# Designing a minibinder for pathogenesis-related protein 1

A protein surface made of β-strands, loops and short stretches of helix poses a mixed chemical problem. Its exposed backbone needs hydrogen-bond partners, its aromatic rings favor cover from water, and its charged groups are costly to bury. Here a 70-residue minibinder faces such a surface on pathogenesis-related protein 1 from flowering plants (Mesangiospermae). All structures and outcomes are computed, not measured, with each effect judged by comparing predicted interfaces.

Target sequence: MEISQMGARYGAVILFLLLTSTTQANYLSLVNQFLAPQNAARAAIRMRPLVWDARLTHYAQWYANQRRKDCALRHSNGPYGENIFWGSGNGWTPAQAAAAWVSEGKWYNYWSNSCAGGQVCGHYTQIVWGRTRRVGCARVVCDGGRGVFMTCNYDPPGNYVGERPY

Starting binder: MAEEYEVSIEDPFELNGREVGLEATLTVRLASDAEVEAFAADLAELERLAGDSSYRRRFLRATIRRRKPR

Predicted starting complex, target first:
């Protein structure tokens, strides 16, 4: 086999591996953008990571598609825990949504199991809910320039008032 | 005989000159009309404190609904 033929064969294999790796990397990047900030928050309190779940992801995709027409900040009323993000314009990323939810941890007081007055901690407390195992999320760009809608669903659901997340 | 109520909290604010809104859901178990009234008053106080204290938030809206039996 000539060196040029061997190089062409290796080049084709390398291109194929790069294409499949790039496709997998794009998918994992999407999943990681939702997951990494949430699992960092869980790791900070020594809690096991959330596991990405296909059923919850399909539910989240279905609901996000329902919201595409209005981008409304509305609970899906399903059986799962739910965190929603809406942002005006375009270009909002899953990592930005997850960071916004996690940032509420600065207002959460663990010892009193309470949130600083006038603040909301419920996105953070769902993310660090000890009994919650699985998460699935979706992102949609809404019609008519209404913004970007993102949602994550959690199972088992958390945020039972009076119960501690951890 | 506590019943489950769903609480939805809308939290619109501004981030880097752009409008953002978050929504969270909670579940609360309430056993009487008096407890429902007391919890609704707590939600109203949350809305008041949020309006007084947040320079990037114009309002916080909390709603509560009884969860339908399955």
């Amino acid at each position: 086999m000539e060196i040029s033929q061997m190089g062409a064969r290796y080049g084709a294999v390398i291109l194929f591996l790069l294409l499949t790796s790039t496709t997998q990397a794009n998918y994992l990047s999407l999943v990681n953008q939702f997951l990494a900030p949430q699992n960092a928050a869980r790791a900070a309190i020594r809690m096991r990571p959330l596991v990405w779940d296909a059923r919850l992801t399909h539910y989240a995709q279905w609901y996000a598609n329902q919201r595409r027409k209005d981008c409304a900040l509305r609970h899906s009323n399903g059986p799962y825990g739910e965190n929603i993000f809406w942002g005006s314009g375009n270009g909002w990323t899953p990592a930005q949504a997850a960071a916004a939810w996690v940032s509420e941890g600065k207002w959460y007081n663990y010892w009193s199991n309470s949130c600083a007055g006038g603040q909301v901690c419920g996105h953070y407390t769902q993310i660090v809910w000890g009994r919650t195992r699985r998460v699935g999320c979706a992102r949609v760009v809404c019609d008519g320039g209404r913004g970007v809608f993102m949602t994550c669903n959690y199972d088992p659901p958390g945020n039972y008032v009076g119960e501690r997340p951890y | 005989m506590a019943e489950e109520y769903e609480v939805s909290i809308e939290d619109p604010f501004e981030l880097n000159g752009r409008e953002v809104g978050l929504e969270a859901t909670l579940t609360v178990r309430l056993a009487s009309d008096a407890e429902v009234e007391a919890f609704a008053a707590d939600l109203a106080e949350l809305e008041r404190l949020a309006g007084d204290s947040s320079y990037r938030r114009r309002f916080l809206r909390a709603t509560i609904r009884r969860r339908k039996p399955r």

The binder's second strand pairs with the target's backbone at Ile84, Trp86 and Ser88, then continues past target Asn159 and Val161. Each variant is made from the current lead, the best design so far, and compared with it.

## E23S

What happens when a glutamate midway along the binder's second strand shrinks to serine?

Result: E23S is expected to enhance affinity, and this variant becomes the current lead. Binder Glu23 holds a negative charge near target Glu82. Serine removes that charge and hydrogen-bonds to target His75, while keeping the backbone bonds to Ile84 and His123. Less repulsion and a well-placed hydroxyl probably both help.

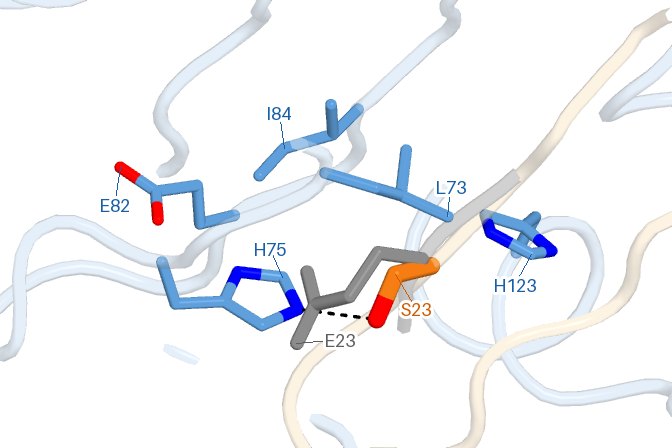
E23S with target Leu73, His75, Glu82, Ile84 and His123, showing the old side chain in gray, the new in orange and the target's residues in blue. Dashes in these pictures mark polar contacts in a single prediction; the discussion ignores those that don't recur across predictions.

## T27L and R65Q

How does the binder fare with leucine at 27 in its second strand and glutamine at 65 in its third?

Result: Predicted affinity is essentially unchanged, so the current lead stays. Leu27 retains threonine's backbone bonds to target Asn159 and Val161 and adds contact with Pro157. Gln65, like arginine, hydrogen-bonds to target Asn77. Preserving these bonds may explain the tolerance.

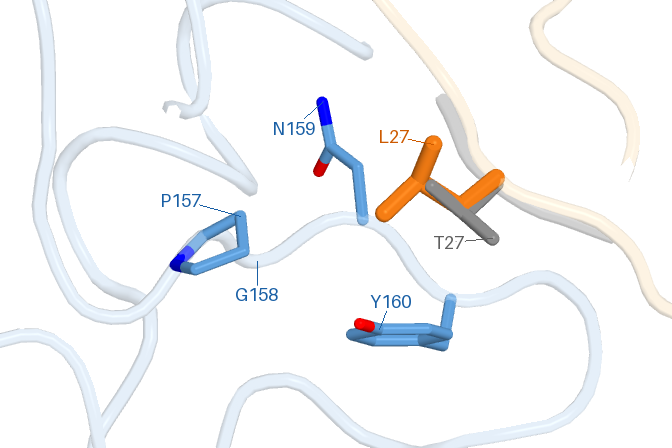
T27L beside target Pro157, Gly158, Asn159 and Tyr160.

## E19L

What follows from trading a charge for leucine early in the second strand?

Result: This variant is a poorer predicted binder and is dropped. Either residue rests against target Trp86 and bonds through its backbone to Ser88. Leucine might seem a natural neighbor for tryptophan, and the unchanged contacts do not explain the loss.

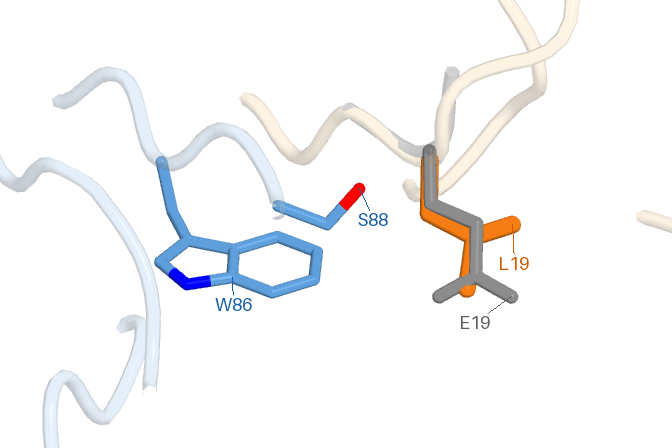
E19L beside target Trp86 and Ser88.

## V20S and R65E

What if a second-strand valine becomes serine while the charge at binder position 65 reverses?

Result: The pair is expected to reduce affinity and is not kept. Binder Val20 nestles against target Phe85 and Trp92, whereas the smaller, polar serine only grazes the area. Glu65 loses arginine's hydrogen bond to target Asn77. Either loss could be responsible.

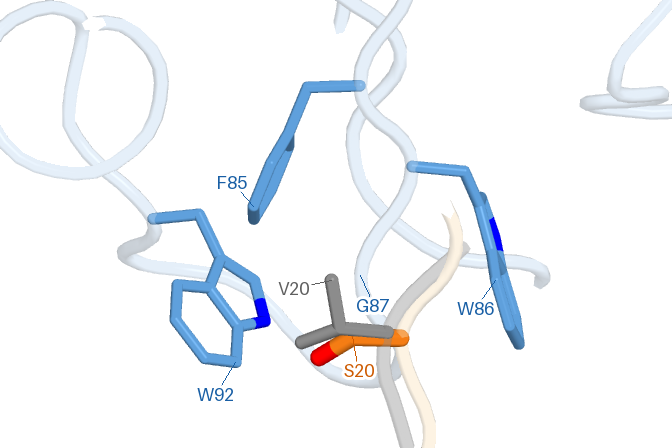
V20S among target Phe85, Trp86, Gly87 and Trp92.

## L22Y and T27Q

How does the second strand respond to tyrosine at 22 and glutamine at 27?

Result: The variant is a far poorer predicted binder and is discarded. In the current lead, Leu22 sits among target Phe85, Ala100, Trp101 and His123, and Thr27 pairs with the target's backbone. The variant cannot be placed reliably on the target, so its contacts are unknown. Tyrosine may be too bulky and polar for leucine's niche, though Gln27 could contribute.

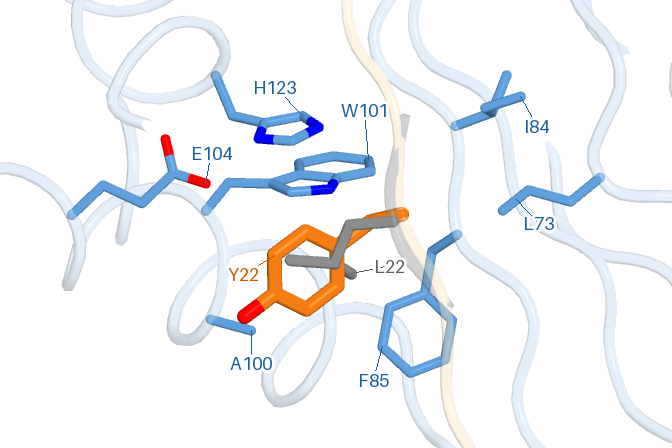
L22Y with target residues including Phe85, Ala100, Trp101 and His123.

## E10W and E19R

What comes of replacing glutamates in the first and second strands with tryptophan and arginine?

Result: These substitutions are expected to reduce affinity sharply, and neither is kept. Trp10 still touches target Leu73, and Arg19 still meets target Trp86 and Ser88. Elsewhere, binder Glu6 and Arg18 lose hydrogen bonds to target Asn77 and Asn90, and binder Arg29 approaches the like-charged target Arg131. These shifts may outweigh a new bond from binder Glu4 to target Tyr160.

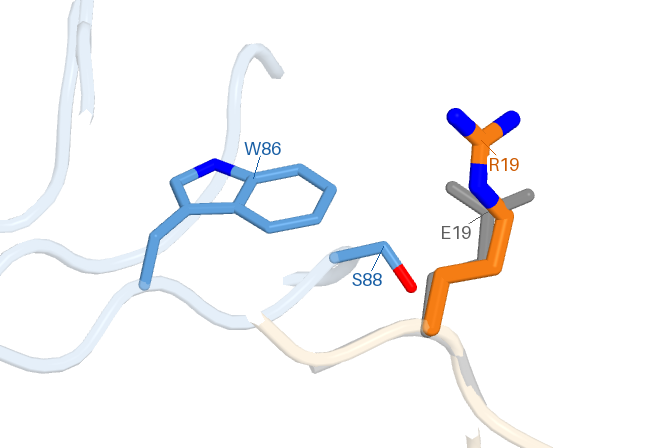
E19R beside target Trp86 and Ser88.

## A24T and Y55R

What do a threonine in the second strand and an arginine in a binder loop do together?

Result: They give a better predicted binder, which becomes the current lead. Thr24 keeps alanine's backbone bonds to target His75 and His123 and adds a hydrogen bond to Asn83. Arg55 reaches target Trp107, where tyrosine had no lasting contact. A satisfied hydroxyl and a cation against an aromatic ring are both plausible gains, but their shares cannot be separated.

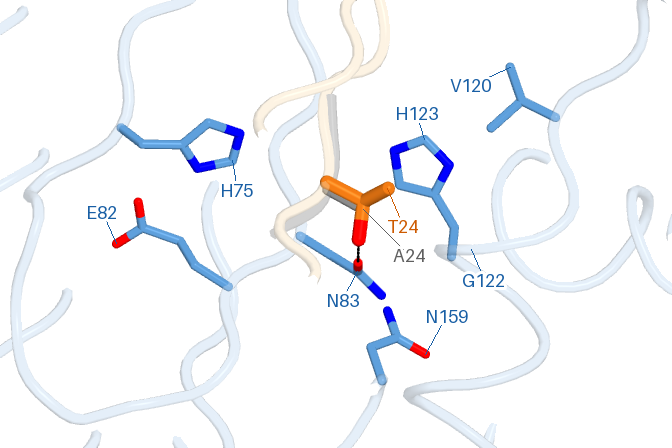
A24T with target residues including His75, Asn83, Gly122 and His123.

## E19I and R67Q

What about isoleucine at binder position 19, with glutamine in the loop near the chain's end?

Result: This combination is expected to reduce affinity and is set aside. Ile19 preserves glutamate's contacts with target Trp86 and Ser88. Binder Arg67 only brushes target Gly78, and glutamine finds no steady partner. Such small differences leave the decline unexplained.

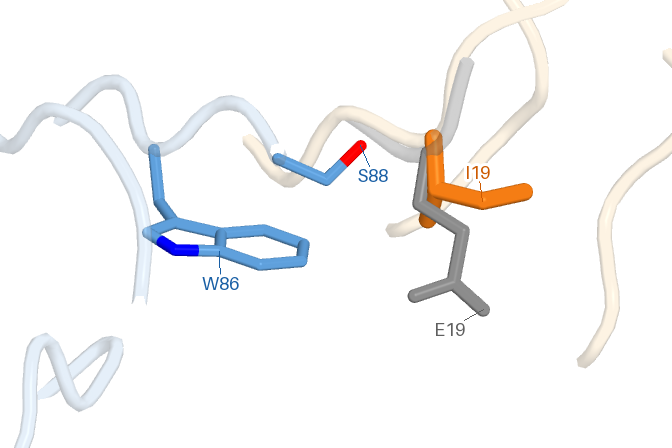
E19I beside target Trp86 and Ser88.

## E6Q and R65V

What is the effect of removing a charge from each of the binder's first and third strands?

Result: A much poorer predicted binder emerges, and the current lead stands. Gln6 loses glutamate's hydrogen bond to target Asn77, while Val65, like arginine, still touches that residue. Binder Ile9 and Phe39 also lose contact with target Val120 and Val161, which suggests a wider shift in how the binder sits.

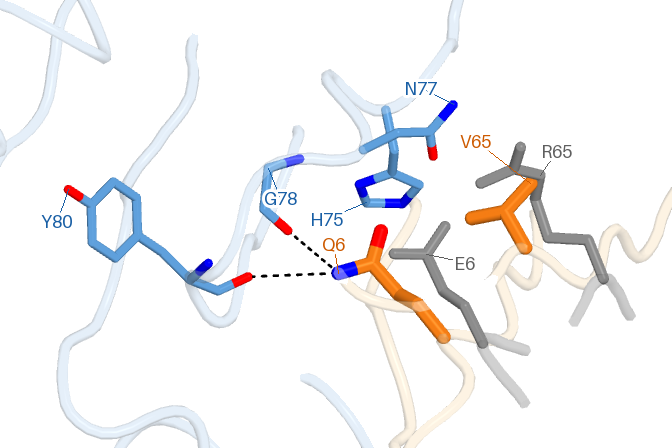
E6Q and R65V near target His75, Asn77, Gly78 and Tyr80.

## E6F and R57F

How do phenylalanines fare at first-strand position 6 and loop position 57?

Result: Together they are expected to reduce affinity greatly, and both are dropped. Phe6 exchanges the hydrogen bond to target Asn77 for contact with Pro79, Tyr80 and Pro157. Binder position 57 has no stable target contact before or after. Binder Ile9 and Phe39 again disengage, hinting that Glu6 helps seat the binder, although neither variant changes it alone.

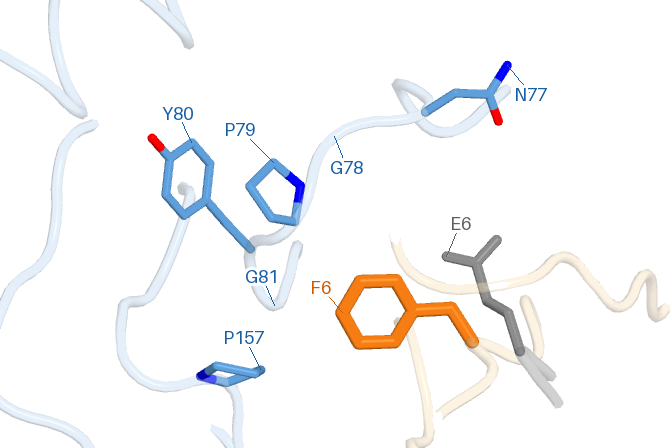
E6F with target residues including Asn77, Pro79, Tyr80 and Pro157.

## T24K and L26H

What happens with lysine at 24 and histidine at 26, on the same face of the second strand?

Result: This is a far poorer predicted binder and is not carried forward. Lys24 keeps the backbone bonds and reaches target Val120 but loses threonine's bond to Asn83. His26 stays against target Asn159 but gives up leucine's contact with Val161. Crowding a charge into the interface and losing a nonpolar contact are both possible costs.

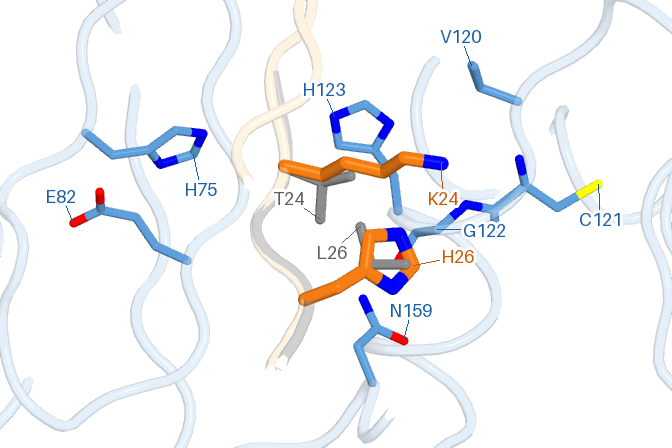
T24K and L26H with target residues including Val120, Gly122, His123 and Asn159.

## R18E

Does reversing the charge at second-strand position 18 matter?

Result: Expected affinity stays about level, and the current lead keeps arginine. Arg18 hydrogen-bonds to the backbone of target Ser88 and Asn90 and lies against Trp92. Glutamate bonds to Ser88 and also covers Trp92, so the sign of the charge seems unimportant here.

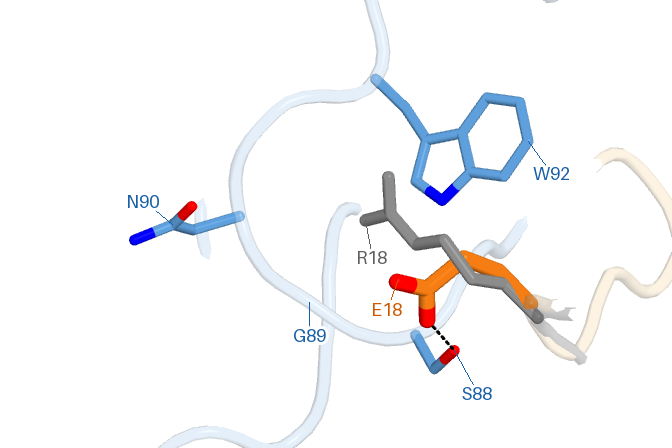
R18E near target Ser88, Gly89, Asn90 and Trp92.

## E19L and D52R

What if leucine at 19 comes with a charge reversal in the binder's first helix?

Result: The pair is expected to enhance affinity, and both substitutions enter the current lead. Leu19 has glutamate's contacts with target Trp86 and Ser88, and neither Asp52 nor Arg52 steadily touches the target. Elsewhere, binder Arg55 gains a hydrogen bond to target Gln119, and binder Arg58 bonds to the backbone of target Gly118. Binder Asp11 leaves the like-charged target Glu104, though it also loses contact with Val120, as binder Leu15 does with target Trp92.

Because E19L alone gives a poorer predicted binder in an earlier lead, the benefit may come from Arg52 acting indirectly, or from the combination.

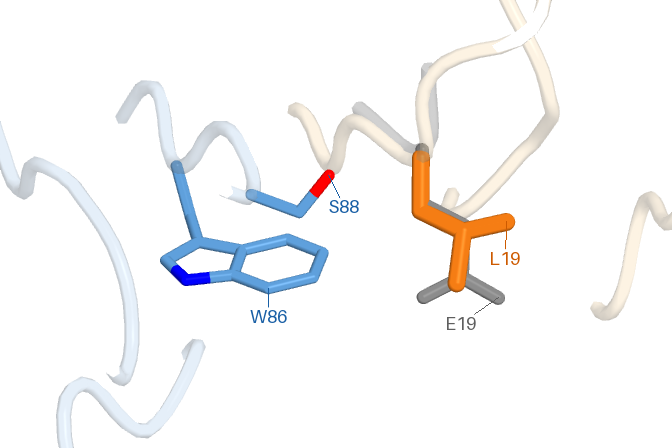
E19L beside target Trp86 and Ser88.

## S8I and E10R

How does the first strand respond to isoleucine at 8 and arginine at 10?

Result: The variant is a comparable predicted binder and is not adopted. Ile8 makes fuller contact with target His75 than serine does. Arg10 hydrogen-bonds to the backbone of target Leu73, a residue that glutamate simply leans against. Lost bonds elsewhere, including binder Glu6 to target Asn77 and binder Arg55 to target Gln119, may cancel these gains.

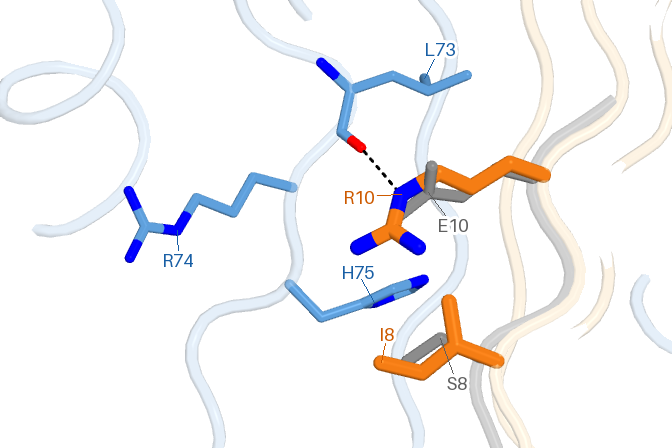
E10R and S8I near target Leu73, Arg74 and His75.

## L26F and R56P

What follows from phenylalanine in the second strand together with proline in a binder loop?

Result: Little change in affinity is expected, so the current lead remains. Phe26 keeps leucine's contacts with target Asn159 and Val161 and extends to Gly122, while binder Thr25 loses its backbone bond to target Glu82. Neither residue at binder position 56 holds a steady target contact.

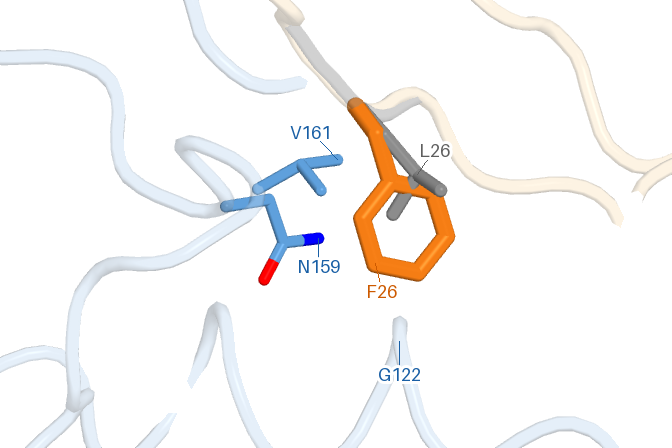
L26F beside target Gly122, Asn159 and Val161.

## L26F

And what does that phenylalanine do by itself?

Result: Alone, L26F is expected to reduce affinity, and it is dropped. The ring again adds target Gly122 to leucine's contacts. However, binder Arg58 loses its bond to target Gly118, and binder Asp11 returns to the vicinity of target Glu104, which may explain the cost. Comparison with the previous variant suggests that Pro56 compensates indirectly.

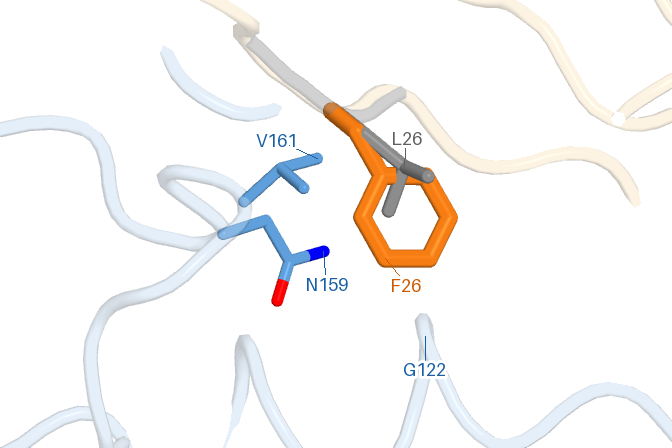
L26F with target Gly122, Asn159 and Val161.

## R18G and T24A

What happens when second-strand positions 18 and 24 are trimmed to glycine and alanine?

Result: The trimmed variant is a poorer predicted binder and is not kept. Gly18 loses arginine's bonds to target Ser88 and Asn90 and scarcely reaches Trp92. Ala24 loses threonine's bond to target Asn83 and the backbone bond to His75. Both losses may count, and glycine could also loosen the strand.

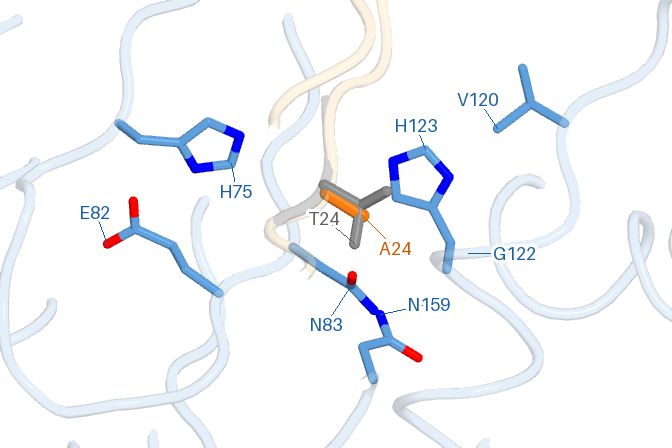
T24A with target residues including His75, Asn83, Gly122 and His123.

## The design with E19L, E23S, A24T, D52R and Y55R

The best design overall carries these five substitutions. It is a far better predicted binder than the starting design, and its interface is modelled with confidence.

Final binder: MAEEYEVSIEDPFELNGRLVGLSTTLTVRLASDAEVEAFAADLAELERLAGRSSRRRRFLRATIRRRKPR

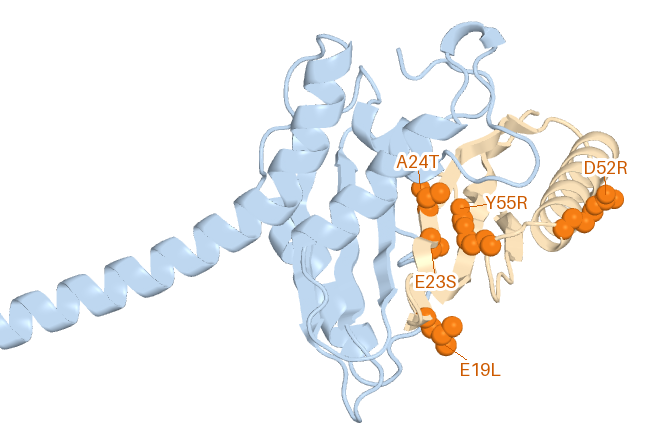
The whole final complex, with the target in pale blue, the binder in pale orange and side chains that differ from the start as orange spheres.

## What this target wants from a binder

The predictions favor a strand, binder residues 18 to 29, that pairs with the target's backbone from Glu82 to Ser88 and at Asn159 and Val161. At its center they favor small hydroxyl side chains: Ser23 for target His75 and, with less direct evidence, Thr24 for target Asn83. Moderately sized aliphatic residues flank them, with Val20 against target Phe85 and Trp92, Leu22 against target Phe85, Ala100 and His123, and Leu26 against target Val161. Binder position 18 accepts a long polar side chain of either charge, while Arg29, never varied, forms a salt bridge with target Glu163.

Beyond that strand, the predictions favor keeping binder Glu6 near target Asn77, and loop arginines 55 and 58 within reach of target Gln119 and Gly118. Binder Leu19 is favored only in the variant that also introduces Arg52.

They disfavor an acid at binder position 23, beside target Glu82, and phenylalanine alone at 26. Paired substitutions also argue, less conclusively, against glycine at 18, serine at 20, tyrosine at 22, lysine at 24 and histidine at 26.